# Fitting a minibinder to an Arm DNA-binding domain protein

A tryptophan sits on one helix of our target, with tyrosines, phenylalanines and charged side chains nearby. The target is an Arm DNA-binding domain-containing protein from Gammaproteobacteria, and its partner is a 67-residue minibinder. Every structure and effect on binding here is a model's educated guess, with nothing measured.

The target: MSTPKRFRFTNQLIKSLPPNTSDARSTDAEYSDTEISGLKCLVSRREGRKKFLLRYLYHGRKRAIAIGHWPEVDVNLARQIAIEHKRSLATGTDPKQERENKRMELTFDELFNQHYLPWAKSAKRSWGKDVQRYRDHIRPAIGQRLLSLLNA

The starting binder: QLSLSDGDIKFLIKLIHSAFKNYFKAYGNNSDSDDDERVTIIAAFIFDILLDLIAKAEDAEDDSDSH

Computed backbone of the complex, before any changes:
Amino acid sequence: MSTPKRFRFTNQLIKSLPPNTSDARSTDAEYSDTEISGLKCLVSRREGRKKFLLRYLYHGRKRAIAIGHWPEVDVNLARQIAIEHKRSLATGTDPKQERENKRMELTFDELFNQHYLPWAKSAKRSWGKDVQRYRDHIRPAIGQRLLSLLNA
Amino acid sequence: QLSLSDGDIKFLIKLIHSAFKNYFKAYGNNSDSDDDERVTIIAAFIFDILLDLIAKAEDAEDDSDSH
């Protein structure tokens, strides 16, 4: 029994979605919620990983914004987030652009501590020396500056 | 001398970003991936390169200060 591509999302139905068996490589299977227009669930080929995103139009352009991974983001939470993005769209704000703008409001210190260091701890043995070198040589120079410096 | 000033650090960060600007655009345009993954990739390019340069500068100073 194949699940139709459009159905009212429930956690039980999302859990039951099979891994994508399409012959197209790197193409996720896409399912559409009938309750929230534009809310999608994508299922990967190999591991059957499931993620939600919202597809929408903004000034005639097709755009998408990621919502989160199932089961950490369940159907109810995915709908709540999709509704919040739709409210932003109704007031004239592109939620993907706003998320990108918010990322550029990070300082370099936040970039290091929140994004680089968690990755480095899993990827390399020398991360402790990385912390020392950053603290001593990089943070004084640029740590409090916004990433928007890169666009100037 | 291999000492890096605050100005040198800022210049290197901009240079790294400029050198990979088209790569970052292409990656973002071709991916439905989480924006956090893109930020992590940018962070990795900037900080790995810069920290490696600092480590090499420290090694060079140790060799010249062998007394």

Each step mutates the incumbent, the best binder so far.

## 1. Asp34Ser

Asp34, in a binder loop, has no steady target contact. How would a version with Asp34Ser compare?

Predicted affinity is roughly unchanged. Serine finds no partner either, which probably explains the indifference.

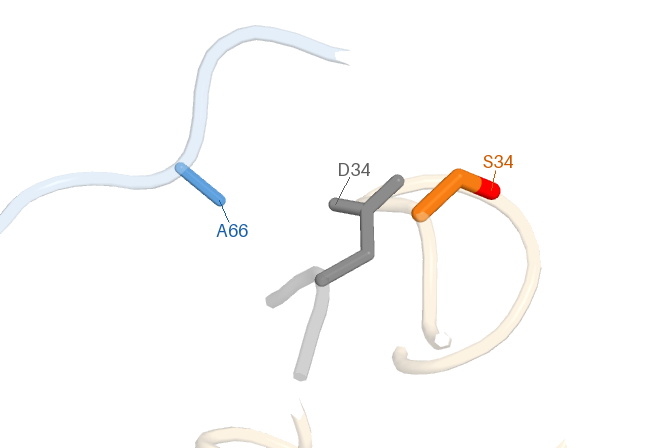
Asp34Ser near target Ala66, with the old side chain gray, the new one orange and the target's residues blue. Dashes in these pictures mark polar contacts in a single prediction; some don't hold up in repeat predictions, and the text doesn't count them.

## 2. Asp6His + Val39Ile + Leu50His

Binder Asp6 touches target Ala141, Val39 meets target Arg103 and His115, and Leu50 rests on target Ile138. Could these mutations cost some grip?

Yes, the predicted grip loosens drastically. The model cannot place the binder reliably. Polar histidine against Ile138 is one suspect among three.

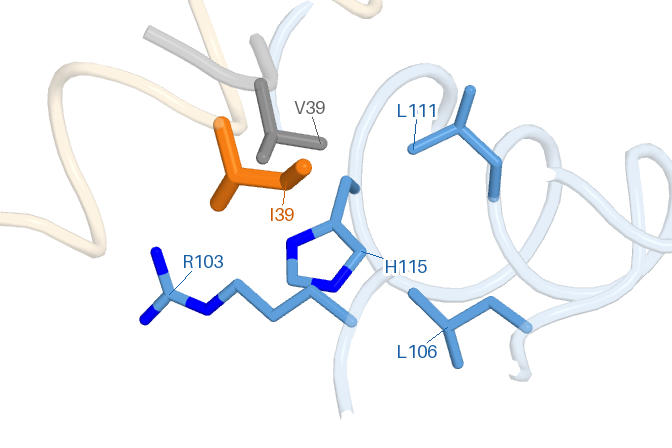
Val39Ile among target Arg103, Leu106, Leu111 and His115.

## 3. Asp6Tyr + Ala43Pro

Asp6 touches target Ala141, while binder Ala43 nestles against target Leu111 and Tyr116. Would ordering this pair get us a better binder?

No, a far worse one is predicted, with no dependable pose. Proline may disrupt the binder's second helix, though the tyrosine could contribute.

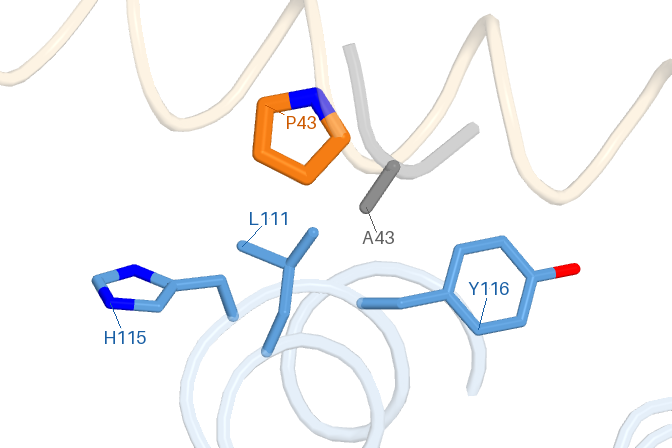
Ala43Pro beside target Leu111, His115 and Tyr116.

## 4. Asp6Trp

Imagine changing only Asp6, the neighbor of target Ala141, to tryptophan. How would affinity compare?

It is computed to be comparable. The ring reaches target Ala141, Ile142, Arg145 and Leu149, but binder Ile9 and Lys10 lose contacts, perhaps cancelling the gain.

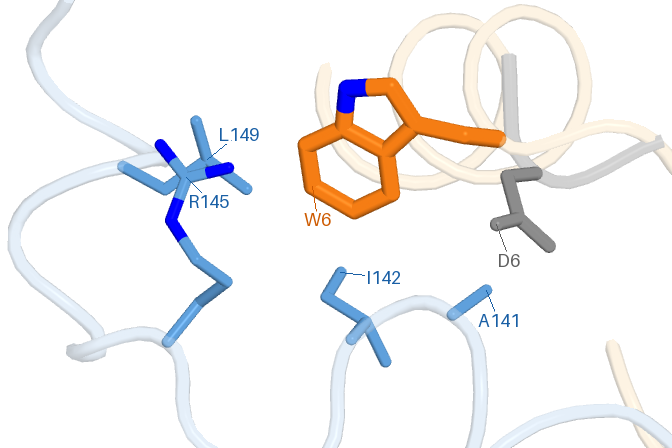
Asp6Trp with target Ala141, Ile142, Arg145 and Leu149, the old binder overlaid on the new pose.

## 5. Asp36Lys + Ala44Trp

Binder Asp36 grazes target His115, and Ala44 lies against target Trp119. Could this pair weaken the hold?

No, the modelled hold stays about the same. Lys36 has no steady partner. Trp44 meets Trp119 as binder Thr40 and Asp48 leave it, apparently an even trade.

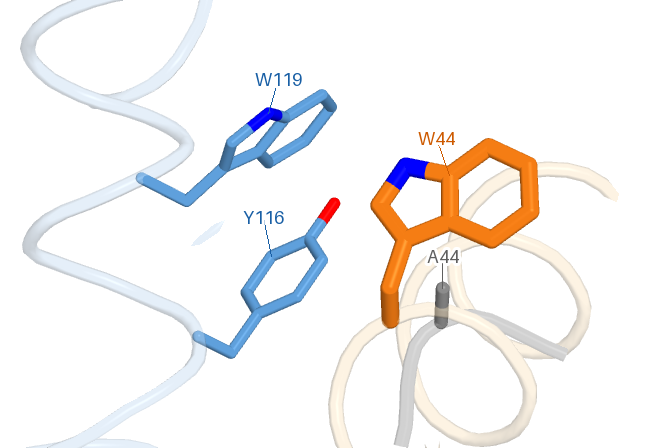
Ala44Trp beside target Tyr116 and Trp119.

## 6. Leu51Gln + Ile54Met + Glu58Lys

Binder Leu51 sits among target Tyr116, Asp130, Arg133, Tyr134 and Ile138. Ile54 touches target Arg133, His137 and Ile138, and Glu58 forms a salt bridge with that arginine. Is this trio an upgrade?

No, it is predicted to be far worse, and its placement is uncertain. Burying a polar glutamine and facing arginine with lysine are both plausible culprits.

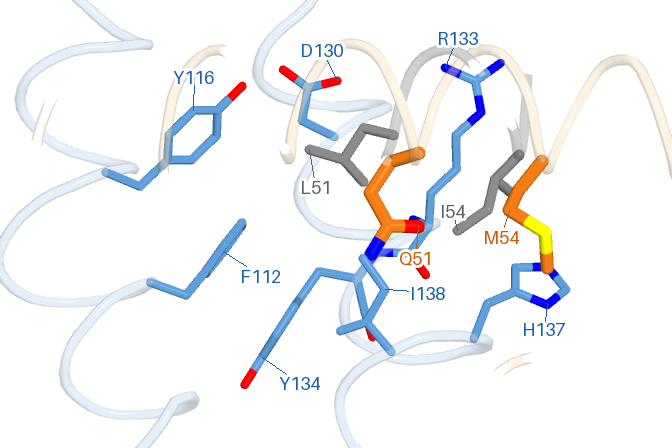
Leu51Gln + Ile54Met near target Tyr116, Arg133, Tyr134, His137 and Ile138, the variant overlaid on the earlier pose.

## 7. Lys10Val + Phe47Tyr

Binder Lys10 touches target Ile142, close to the like-charged Arg145. Phe47 is surrounded by target Leu111, Phe112, Tyr116, Tyr134 and Ile138. What happens to affinity with both mutated?

Predicted affinity plunges, and no trustworthy pose emerges. That greasy pocket may have no room or partner for a hydroxyl, although Lys10Val cannot be cleared.

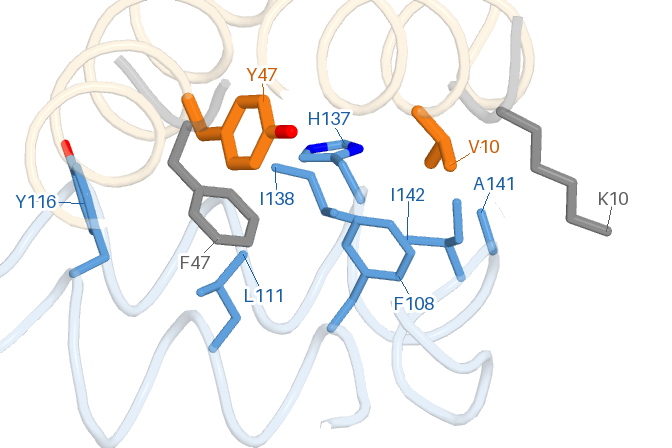
Phe47Tyr + Lys10Val near target Phe108, Leu111, Tyr116, Ile138 and Ile142, the variant overlaid on the earlier pose.

## 8. Val39Asn + Ile54Ala

Val39 leans on target Arg103 and His115, and Ile54 on target Arg133, His137 and Ile138. Could these mutations loosen the grip?

No, the predicted grip tightens, making this the new incumbent. Asn39 hydrogen-bonds to both Arg103 and His115, polar neighbors that seem suited to an amide. Ala54 gives up Ile138, while the binder's first helix gains contacts with target Leu149 and Leu150. Either mutation could be responsible.

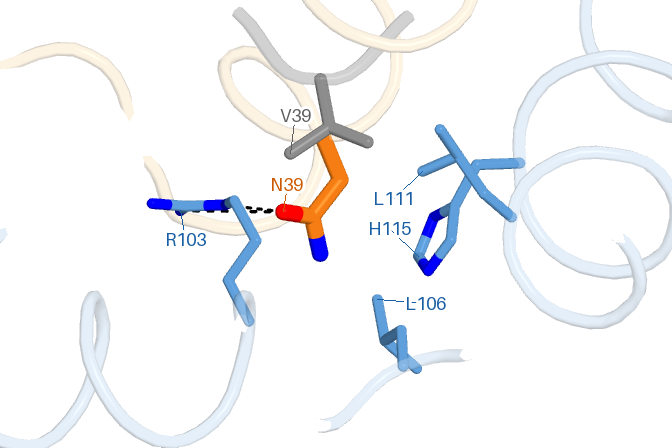
Val39Asn among target Arg103, Leu106, Leu111 and His115.

## 9. Ile13Gly

Binder Ile13 now rests on target Leu149. Would Ile13Gly be a better order?

No, the model expects an equivalent binder, so the incumbent stays. Glycine only brushes target Leu150 and Asn151, but binder Ile16 and Leu50 reach target Phe108, possibly compensating.

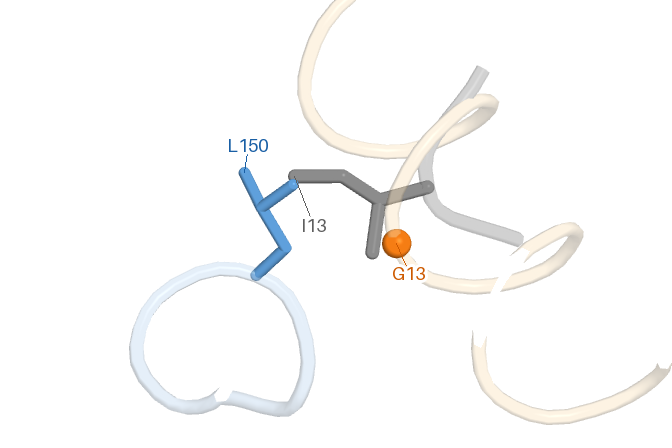
Ile13Gly near target Leu150, the old binder overlaid on the new pose.

## 10. Ile13Gly + Asp34Ser + Ala44Arg

Ile13 touches target Leu149, Asp34 skims target Ala66, Gly68 and His69, and Ala44 meets target Trp119. How would a version with all three mutations compare?

Predicted affinity is higher, and all three carry forward. Gly13 and Ser34 make little or no contact, while Arg44 lies against Trp119, a pairing that can allow cation–π attraction. The pose shifts, bringing binder Leu4 and Leu12 onto target Ile142. The first two mutations were neutral separately, but arginine is never tested alone, so the credit stays with the set.

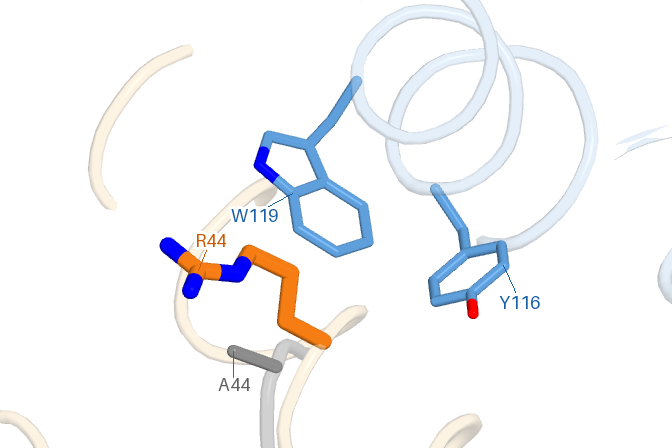
Ala44Arg beside target Tyr116 and Trp119.

## 11. Phe20Ser + Asn30His + Asp48Tyr

Binder Phe20 presses on target Met104, while Asn30 and Asp48 just graze target Lys51 and Tyr116, respectively. Could this trio cost some grip?

No, the computed grip holds about level. None of the new side chains makes steady contact. Gains elsewhere, including binder Ile9 on target Leu149, may offset the losses.

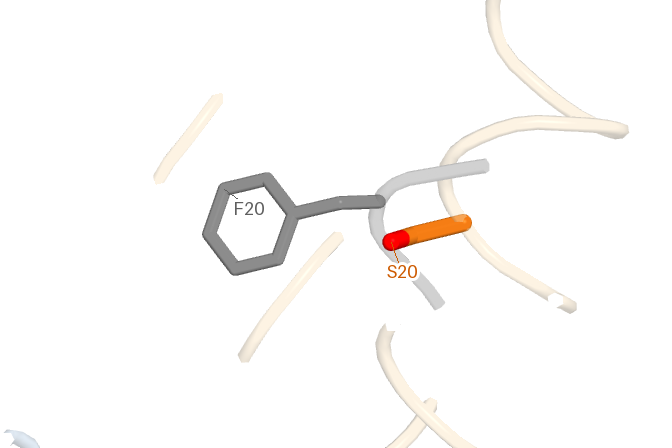
Phe20Ser, with the old binder overlaid on the new pose and no target residue near enough to draw.

## 12. Ser31Asp

Ser31, in a binder loop, has no regular partner. Would ordering Ser31Asp give us a better binder?

Yes, by prediction, and it becomes the incumbent. Asp31 touches target Ala66 and forms a salt bridge with target Arg99. That charge pairing probably anchors the loop.

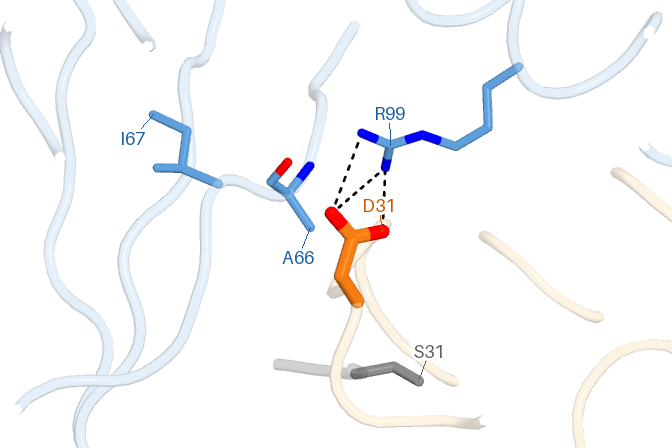
Ser31Asp with target Ala66, Ile67 and Arg99, the old binder overlaid on the new pose.

## 13. Leu4Met + Arg44Glu + Leu50Phe

Binder Leu4 contacts target Ile142 and Arg145, Arg44 target Trp119, and Leu50 target Ile138. Where would these mutations leave affinity?

Far lower, the model says. Glu44 hydrogen-bonds to Trp119 and Phe50 adds target Phe108 and Ile142, but Met4 hardly reaches Ile142 and binder Leu12 loses it. The larger ring might crowd the first helix, though no mutation is isolated.

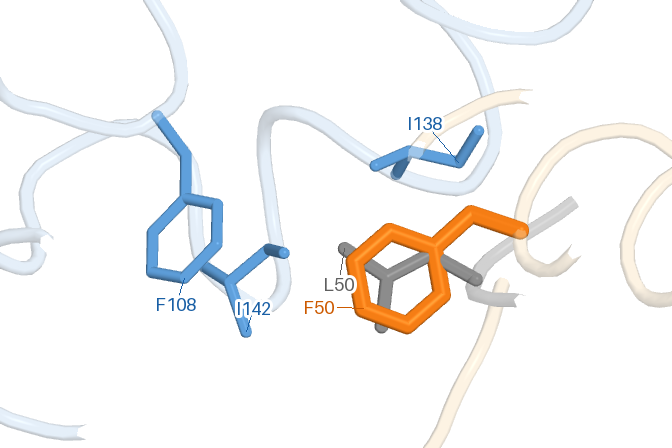
Leu50Phe against target Phe108, Ile138 and Ile142.

## 14. Ile16Lys

Binder Ile16 fits against target Met104, Phe108 and Leu147. Could lysine here weaken the hold?

Yes, the predicted hold weakens greatly. Lys16 touches only target Leu150, and binder Leu12 loses its contacts. A charge probably cannot settle into this hydrophobic patch.

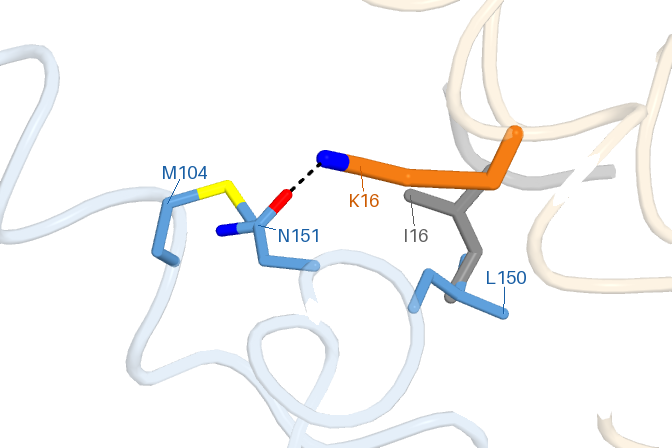
Ile16Lys near target Met104, Leu150 and Asn151, the old binder overlaid on the new pose.

## 15. Ile16Ala

Would alanine in place of Ile16, against the same three target residues, make a better binder?

No, a worse one is predicted, though less so than with lysine. Ala16 makes no steady contact, and binder Phe20 leaves target Met104. The patch seems to need hydrophobic bulk.

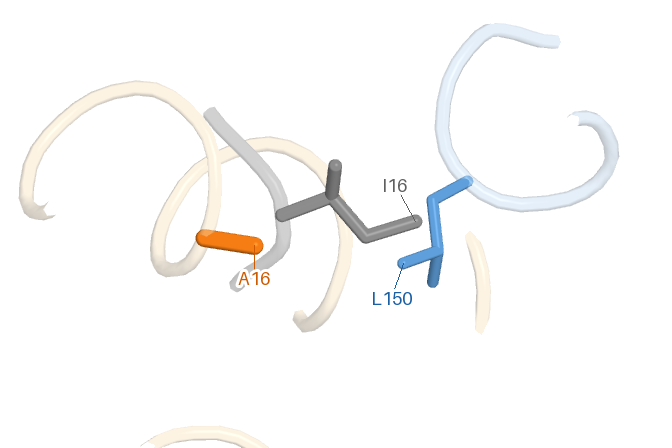
Ile16Ala near target Leu150, the old binder overlaid on the new pose.

## 16. Gly13Phe + Glu61Tyr

Binder Gly13 brushes target Leu150 and Asn151, and Glu61 skims target His137. How would two aromatics compare?

Modelled affinity is much lower. Tyr61 finds no steady partner. Phe13 reaches target Phe108, Ile142 and Leu149, but binder Leu4 and Leu12 lose Ile142. The ring may displace them, though tyrosine's part is unknown.

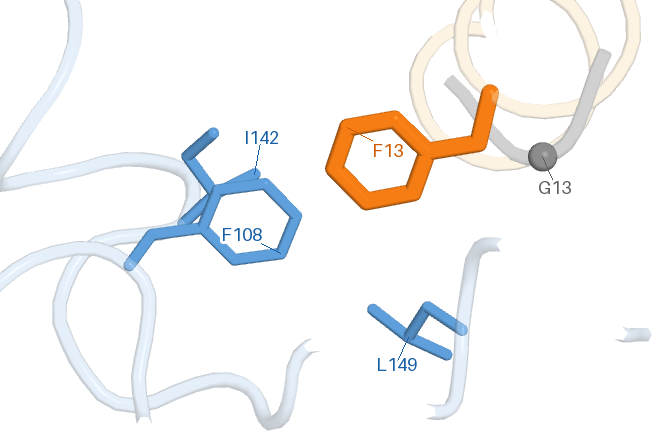
Gly13Phe with target Phe108, Ile142 and Leu149, the old binder overlaid on the new pose.

## 17. Leu2Tyr + Arg44Phe

Binder Leu2 grazes target His137 and Ala141, and Arg44 lies on target Trp119. Could this pair cost some grip?

Yes, the predicted grip loosens sharply. Tyr2 makes no steady contact, and Phe44 still meets Trp119. The contacts do not explain so large a drop.

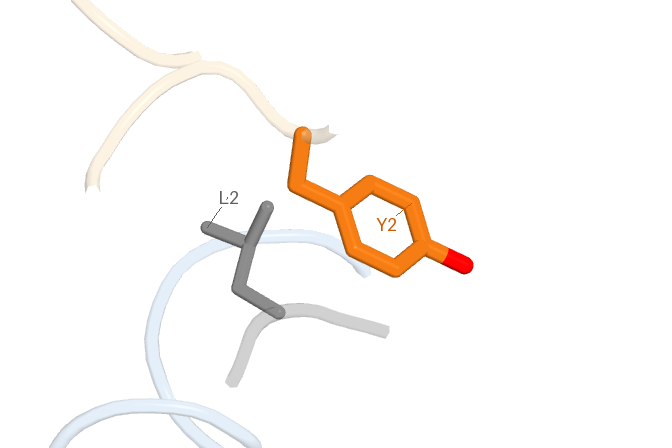
Leu2Tyr, with the old binder overlaid on the new pose and no target residue near enough to draw.

## What this target wants

The best design comes from step 12 and carries Ile13Gly + Ser31Asp + Asp34Ser + Val39Asn + Ile54Ala + Ala44Arg. It is predicted to bind far better than the start, with a confidently modelled interface.

Its sequence: QLSLSDGDIKFLGKLIHSAFKNYFKAYGNNDDSSDDERNTIIARFIFDILLDLAAKAEDAEDDSDSH

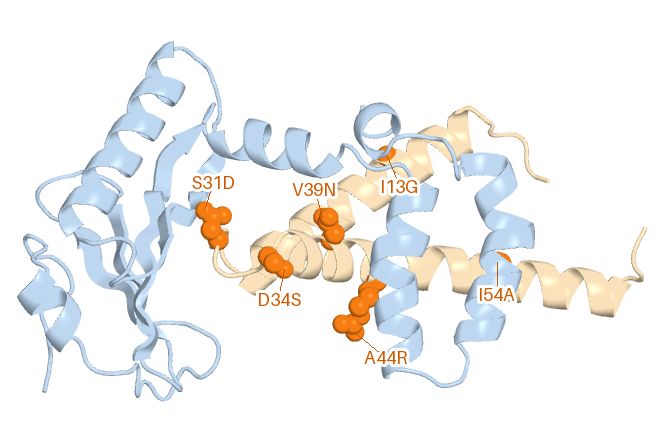
The final complex, with the target pale blue, the binder pale orange and side chains that differ from the start as orange spheres.

The predictions favor a hydrophobic center: binder Ala43, Phe47, Leu50 and Leu51 against the surface around target Leu111, Tyr116, Tyr134 and Ile138. Binder Leu4 and Leu12 cover target Ile142, and position 16 wants a substantial nonpolar side chain for target Met104, Phe108 and Leu147.

Around the rim, they favor polar partners: binder Asp31 for target Arg99, Asn39 for target His115, Arg44 on target Trp119 and Glu58 for target Arg133. Only Asp31 is supported by a single mutation. Small residues suffice at binder positions 13 and 54.

The clearest things to avoid are lysine and alanine at binder position 16. Combined mutations also caution against polar groups in the center, proline at 43, lysine at 58, phenylalanine at 13 or 50, and swapping Arg44 for glutamate or phenylalanine. A larger side chain often adds contacts of its own while its neighbors lose theirs, so judge it by the whole interface.